Q: Which surface of the target does this binder cover? The target is a rhodanese-related sulfurtransferase from Alphaproteobacteria, and the design is a 68-residue minibinder.

Target sequence: MRTMCILAMGHKMIEDVAPTRTWDELGSRPQAQLVDVRTDAEWMFVGLPDLASVGKQVIPVSWQGLSGQPNPRFLEQLQAAGLTPEHEIHFICRSGARSHSAAMAARMAGFTHVFNVAGGFEGPLDAEGHRGSKAGWKADGLPWRQN

Starting binder: EEVDESELNGEEKRYYRKAKREFKEGLKTTNEKKLKKIILFLKFVAAFNPKLKKWADRRVDELEKKLQ

Folding the sequences together gives this model.
């Protein structure tokens, strides 16, 4: 199978999952992990999923920097965080786009059980210009914290 | 100068108002760790709010001079 075909199949095969399904799997499946691919600034100023009640921690590994520059160590950092192909890795970003790209890259690198959290952490803007009410981790009422 | 808030959506308005408060604190503070955090916040505002980018970038430049 050519590399171009693998990429197309990988994109087609990335499953978008509801945040509540991700939450249920994190709580019930030892191999389920959540990777937050947002920037460090977003973790600091917007907040993070809080997995303490299911005995886990979100794994922060940026997909790209604030200027949009790719993180060239993304796959290395996944591995350094202890993730293996046996893990069931749910990727989350602001609204779903970066995490979909991150899941595709991980799939191509041999992480065969990858998922994209639909709507991300904050989700899209509503009519009033607010996030967190239409879709995503916050809209689903899942635990998170902000310093 | 000031950004025209009537052209901002609700998210942009909230970030702009917070960014102005943080900038004023950045001008006052002598705490280097706090100043670096304020600079990072302004960079974050610039990165995710295009209408605020020019305003925020200029404030980052000004505060970075304090770290010399």
């Amino acid at each position: 199978m050519r590399t171009m075909c693998i990429l197309a199949m990988g994109h087609k095969m990335i499953e978008d999952v509801a945040p509540t399904r991700t939450w249920d799997e994190l709580g019930s499946r030892p191999q389920a992990q959540l990777v937050d691919v947002r920037t460090d600034a977003e973790w600091m100023f917007v907040g993070l999923p809080d997995l303490a009640s299911v005995g886990k921690q979100v794994i922060p590994v940026s997909w790209q920097g604030l200027s949009g520059q790719p993180n060239p160590r993304f796959l290395e950092q996944l591995q350094a965080a202890g993730l293996t192909p046996e893990h069931e890795i749910h990727f989350i970003c602001r609204s779903g786009a970066r995490s979909h790209s991150a899941a595709m890259a991980a799939r191509m690198a041999g992480f065969t059980h990858v998922f994209n959290v639909a709507g991300g952490f904050e989700g899209p803007l509503d009519a009033e210009g607010h996030r967190g009410s239409k879709a995503g981790w916050k809209a689903d009422g899942l635990p998170w914290r902000q310093n | 100068e000031e950004v025209d808030e009537s052209e901002l959506n609700g998210e942009e308005k909230r970030y702009y108002r917070k960014a102005k408060r943080e900038f004023k604190e950045g001008l006052k503070t002598t705490n280097e760790k706090k100043l670096k955090k304020i600079i990072l916040f302004l960079k974050f505002v610039a990165a995710f709010n295009p209408k605020l980018k020019k305003w925020a970038d200029r404030r980052v430049d000004e505060l970075e001079k304090k770290l010399q």

A: It covers a largely nonpolar helical patch on the target, including Ala41, Glu42, Met44, Phe45 and Val46, along with Leu66 and a more polar loop around Leu125 to Arg131. The binder's second helix lies against the patch, and its first helix meets the loop. Every structure and binding outcome here is computed, and none is measured.

Q: Would ordering Leu40→Trp give me a better binder than I have now?

A: No, it is predicted to be a far worse binder. Leu40, on the binder's second helix, rests against the target's Ala41, Met44 and Phe45. With tryptophan there, the binder cannot be placed reliably on the target. The large double ring probably needs more room than this spot offers.

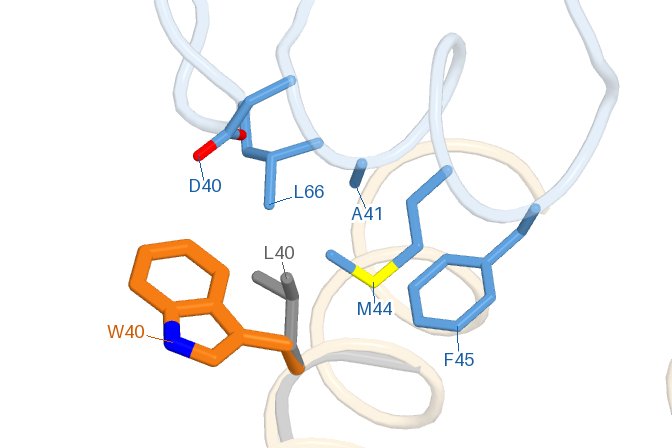
Binder change Leu40→Trp overlaid on the earlier pose, with the old side chain gray, the new one orange, and target Asp40, Ala41, Met44, Phe45 and Leu66 blue. The close-ups each come from a single predicted structure, whose polar contacts are dashed; the description keeps to bonds found in a majority of the models.

Q: What does Phe41→Trp in the binder do to complex formation?

A: Complex formation is predicted to be strongly disfavoured, so the starting design remains the running best. Both rings reach from the second helix to the target's Phe45, and the contacts alone don't explain the loss. Tryptophan's extra bulk may fit poorly.

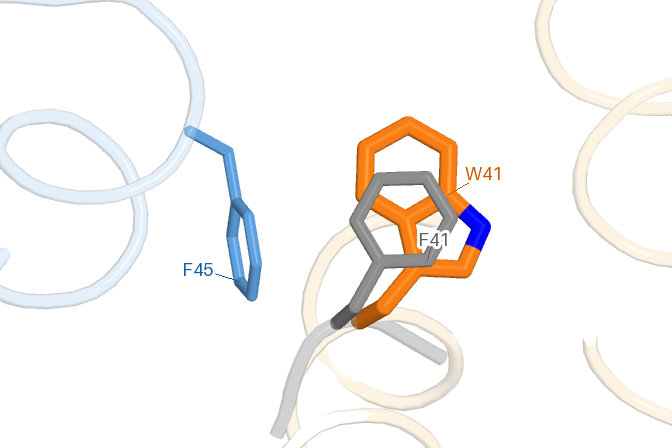
Binder change Phe41→Trp beside target Phe45.

Q: Is binding lower or higher after the binder's Ala47→Ser?

A: Higher, by prediction, and this variant becomes the running best. Serine touches the target's Leu66 from the second helix, just as alanine does. Elsewhere, binder Glu11 loses its salt bridge to target Arg94, and binder Phe48 loses contact with target Glu42 and Leu66. Serine adds a small hydroxyl group, but no new contact accounts for the gain.

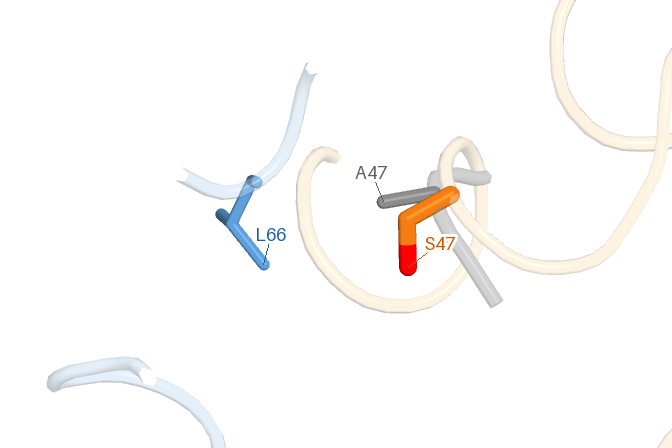
Binder change Ala47→Ser beside target Leu66.

Q: With Ser47 carried forward, does Asn9→Arg make the binder less sticky toward the target?

A: Yes, it is expected to be much less sticky. Asn9, in a binder loop, only grazes the target's Leu125, and arginine finds no lasting partner. Nearby, binder Glu11 gains contact with target His130 but loses its packing against Leu125 and Arg131 and its salt bridge to Arg131. The added positive charge may disturb how Glu11 meets the target loop.

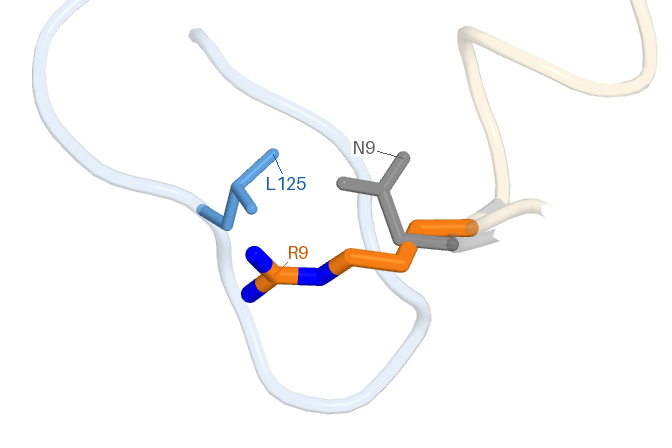
Binder change Asn9→Arg near target Leu125.

Q: Would Phe41→Trp give me a better binder now that Ser47 is present?

A: No, the prediction is a worse binder than the running best. Either side chain again lies against the target's Phe45, so the contacts offer no explanation. Losing with and without Ser47 suggests that tryptophan itself suits this position poorly.

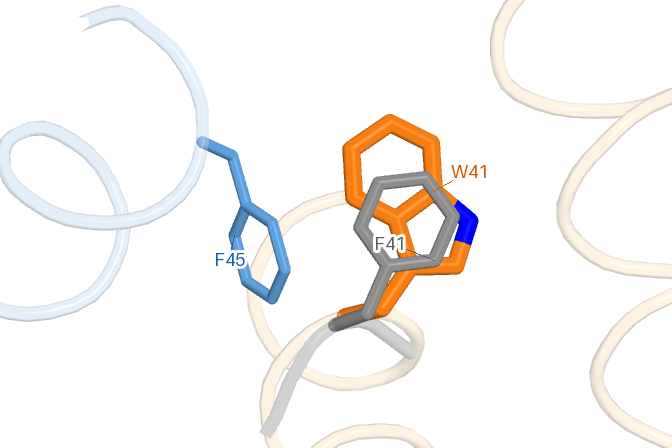
Binder change Phe41→Trp with target Phe45.

Q: How does the binder's Lys43→Phe affect complex formation?

A: It is predicted to be strongly disfavoured. Lys43, on the second helix, just brushes the target's Leu66, and the phenylalanine variant has no dependable bound arrangement. So light a contact hardly explains the loss, though a rigid, oily ring may be a poor substitute for a flexible, charged chain at the interface's edge.

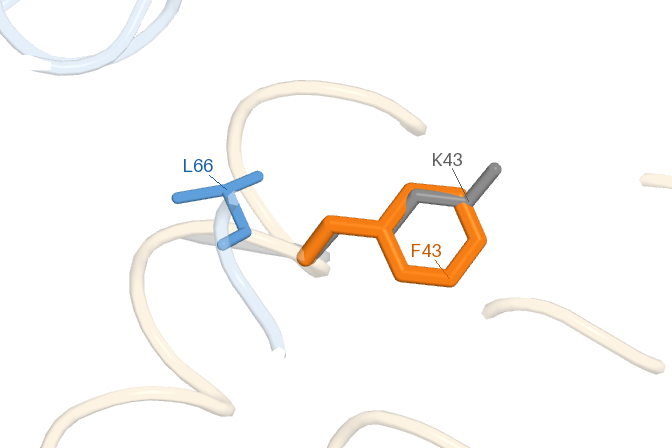
Binder change Lys43→Phe overlaid on the earlier pose, near target Leu66.

Q: Does binding go down or up with the binder's Phe44→Ser?

A: Predicted binding goes far down. Phe44 extends from the second helix across the target's Ala41, Glu42, Phe45 and Val46, in the middle of the helical patch. With serine, it is unclear where the binder would sit. A small polar group presumably cannot replace the broad nonpolar surface that the ring buries.

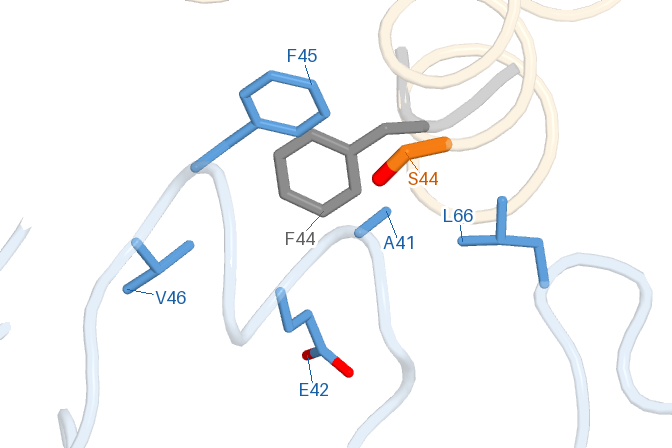
Binder change Phe44→Ser overlaid on the earlier pose, with target Ala41, Glu42, Phe45, Val46 and Leu66.

Q: With Glu11→Arg, does the binder become less sticky?

A: Yes, far less sticky in the prediction. Glu11, on the first helix, lies against the target's Leu125 and Arg131 and forms a salt bridge with Arg131, although the target's negative Glu122 is also close. Arginine keeps the Leu125 contact and a backbone hydrogen bond to target Gly129, but brings positive charge near the target's Arg94 and Arg131. Attraction probably turns into repulsion.

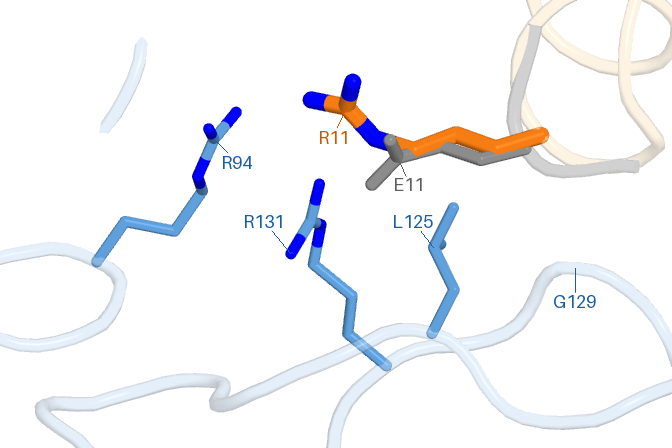
Binder change Glu11→Arg among target Arg94, Leu125, Gly129 and Arg131.

Q: If I order Leu40→Val, do I get a better binder?

A: No, a much worse one is predicted. In the starting design, binder Leu40 reaches the target's Ala41, Met44 and Phe45, whereas valine touches only Phe45. Valine is still nonpolar, but it is shorter and branches next to the backbone. Taken with tryptophan, this suggests that the site needs a particular reach and shape.

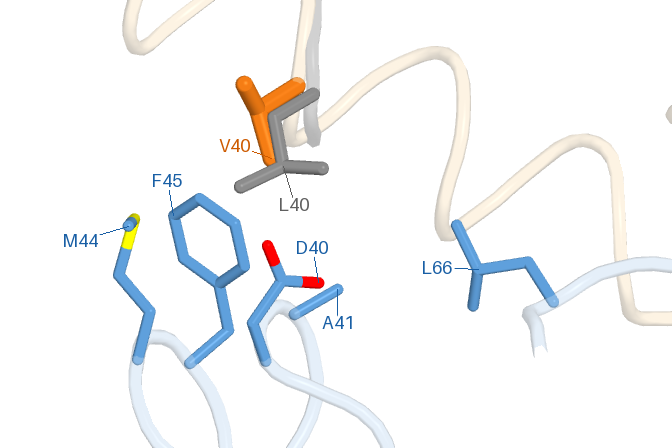
Binder change Leu40→Val with target Asp40, Ala41, Met44, Phe45 and Leu66.

Q: What is the forecast for complex formation with the binder's Glu11→Gly?

A: It is predicted to be disfavoured. Glycine retains the backbone hydrogen bond to target Gly129, but has no side chain to meet Leu125 or pair with Arg131. Binder Asn9 gains contact with Gly129, while binder Arg14 loses its hydrogen bond to that residue's backbone and its packing against target His130. The backbone bond alone appears insufficient to replace glutamate's interactions.

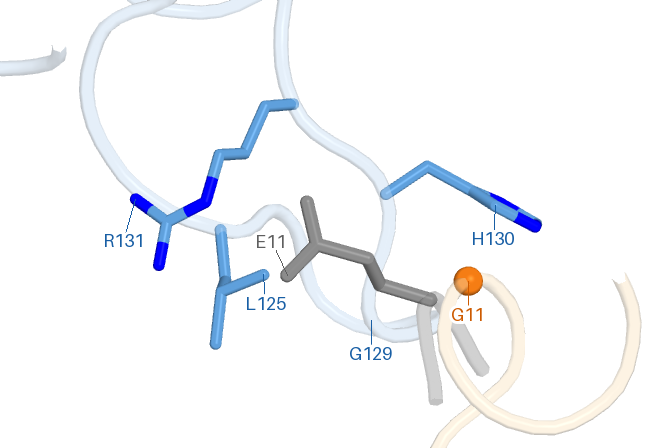
Binder change Glu11→Gly with target Leu125, Gly129, His130 and Arg131.

Q: Is binding lower or higher after the binder's Phe44→Ile?

A: Much lower, as modelled. Phenylalanine covers the target's Ala41, Glu42, Phe45 and Val46, but isoleucine yields no trustworthy placement of the binder. Since polar serine and nonpolar isoleucine both fare badly, the size and flat face of the ring probably matter.

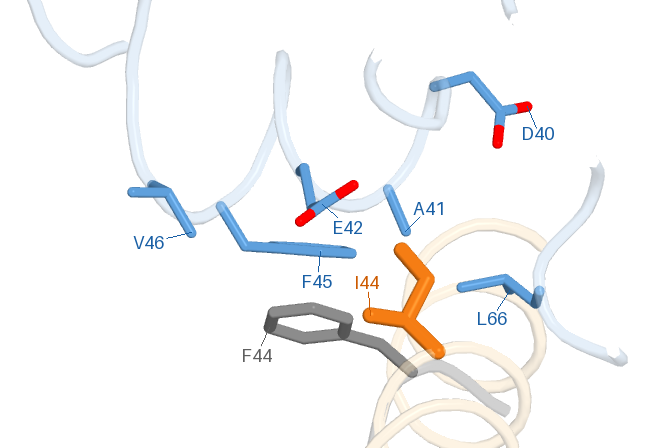
Binder change Phe44→Ile overlaid on the earlier pose, with target Asp40, Ala41, Glu42, Phe45, Val46 and Leu66.

Q: Does Glu11→Ser leave the binder less sticky?

A: Yes, it is computed to be less sticky. Serine keeps the backbone bond to target Gly129 but gives up the Leu125 and Arg131 contacts, including the salt bridge. Binder Asn9 now rests on target Leu125, and binder Gly10 gains a backbone hydrogen bond to Gly129 as binder Arg14 loses its own bond there. All the replacements at position 11 point to the value of pairing with Arg131, with charge reversal costing most.

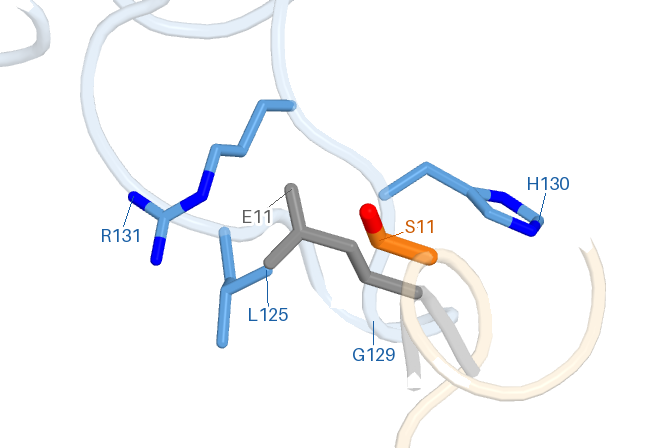
Binder change Glu11→Ser with target Leu125, Gly129, His130 and Arg131.

Q: What happens to complex formation with the binder's Phe41→Leu?

A: It is predicted to be favoured, and Leu41 joins Ser47 in the running best. Leucine keeps the contact that phenylalanine makes with target Phe45. On the first helix, binder Gly10 gains a backbone hydrogen bond to target Gly129, while binder Arg14 loses its bond to Gly129 and its packing against target His130. The smaller, helix-friendly leucine may settle more comfortably against Phe45, though the contacts don't establish that.

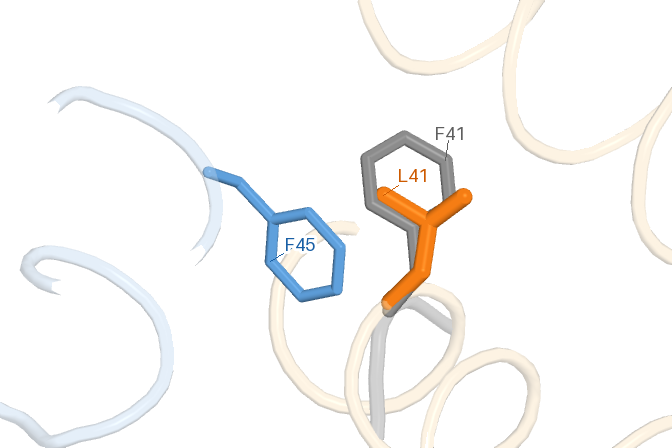
Binder change Phe41→Leu beside target Phe45.

Q: From that design, would ordering Leu41→Ile give me a better binder?

A: No, it is expected to be far worse. Both isomers touch the target's Phe45. Binder Arg14 recovers its contacts with target Gly129 and His130, binder Leu40 gains contact with target Met44, and binder Gly10 loses its backbone bond to Gly129. These exchanges don't explain so large a drop. Isoleucine's branch next to the backbone may suit the helix or its packing less well.

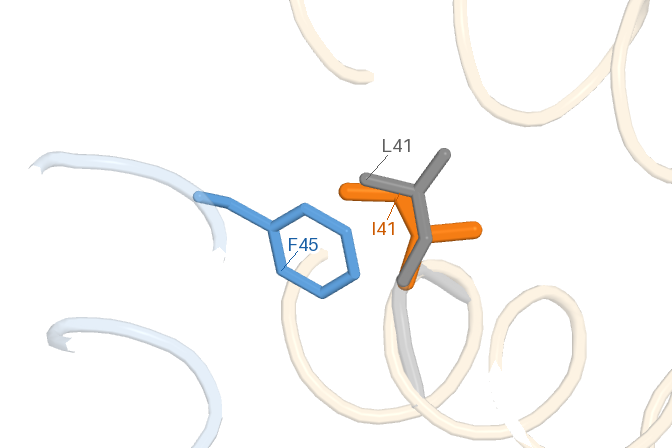
Binder change Leu41→Ile beside target Phe45.

Q: Does the binder's Gly10→Gln lower or raise binding?

A: It lowers predicted binding. Gly10, on the first helix, makes a backbone hydrogen bond with the target's Gly129. Glutamine leans against that residue instead, and binder Glu11 also loses its backbone bond there, although binder Leu40 gains contact with target Met44. A side chain at position 10 may keep the two backbones from approaching closely.

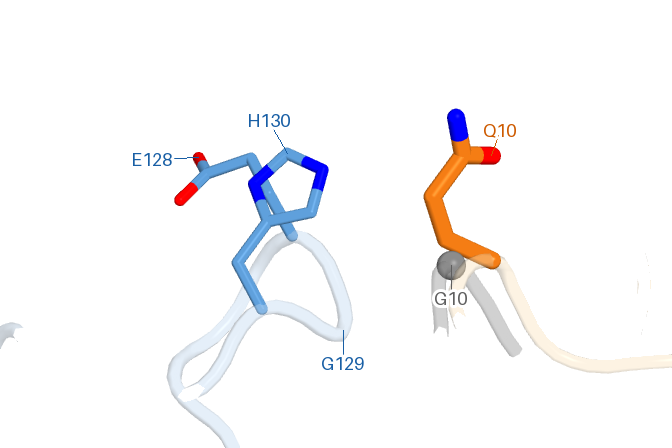
Binder change Gly10→Gln with target Glu128, Gly129 and His130.

Q: Is the binder less sticky with Leu41→Asn?

A: Yes, much less sticky according to the prediction. Leucine lies against the target's Phe45, while the asparagine variant gives no convincing complex. Asparagine is similar in size, but its polar amide probably makes a poor partner for that ring, and it generally favours helices less.

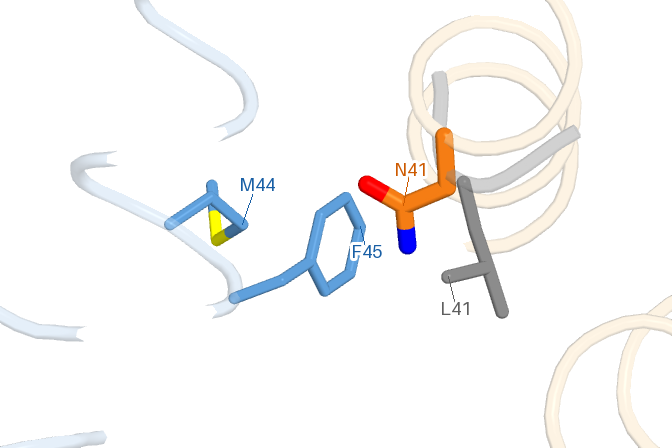
Binder change Leu41→Asn overlaid on the earlier pose, with target Met44 and Phe45.

Q: How does complex formation respond to the binder's Leu40→Asp?

A: It is predicted to be strongly disfavoured. In the running best, binder Leu40 sits against the target's Asp40, Ala41 and Phe45. With aspartate, the binder's position becomes uncertain. The likely costs are lost nonpolar packing and a negative charge placed next to the target's own Asp40.

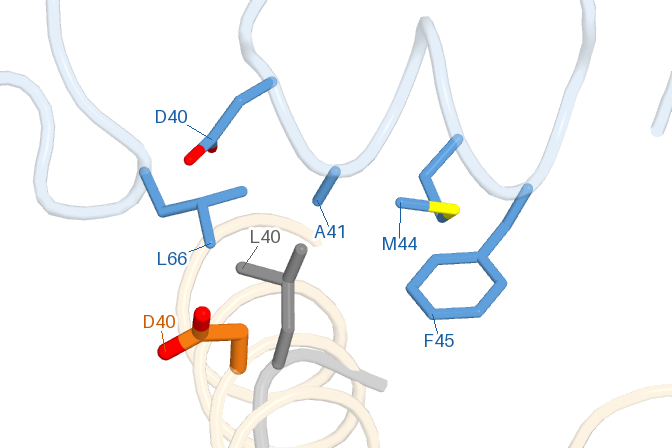
Binder change Leu40→Asp overlaid on the earlier pose, with target Asp40, Ala41, Met44, Phe45 and Leu66.

Q: Which design comes out best overall?

A: The one carrying Ala47→Ser and Phe41→Leu. It is predicted to bind far better than the start, and its interface is modelled with confidence.

Final binder: EEVDESELNGEEKRYYRKAKREFKEGLKTTNEKKLKKIILLLKFVASFNPKLKKWADRRVDELEKKLQ

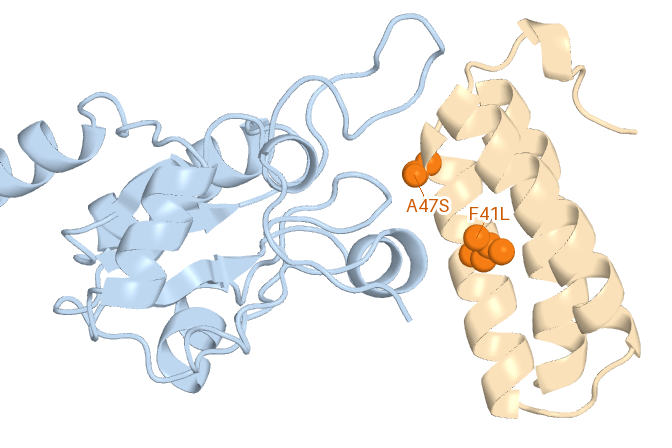
The whole final complex, with the target pale blue, the binder pale orange, and the changed side chains Leu41 and Ser47 as orange spheres.

Q: What does this target want from a binder?

A: The predictions favour closely fitted nonpolar side chains around the target's Phe45, which the binder's Lys37, Leu40, Leu41 and Phe44 all touch. That means an aromatic ring at binder position 44 and leucine at 40 and 41. Being nonpolar is not enough, since tryptophan or valine at 40, tryptophan or isoleucine at 41, and isoleucine at 44 all lose ground, as do the polar replacements at those positions.

At the target loop, they favour glycine at binder position 10 and glutamate at 11, giving backbone hydrogen bonds to target Gly129 and a salt bridge to target Arg131. Serine is preferred to alanine at binder position 47, for reasons the contacts leave open. The predictions also argue for avoiding arginine at binder positions 9 and 11, and for keeping lysine over phenylalanine at 43.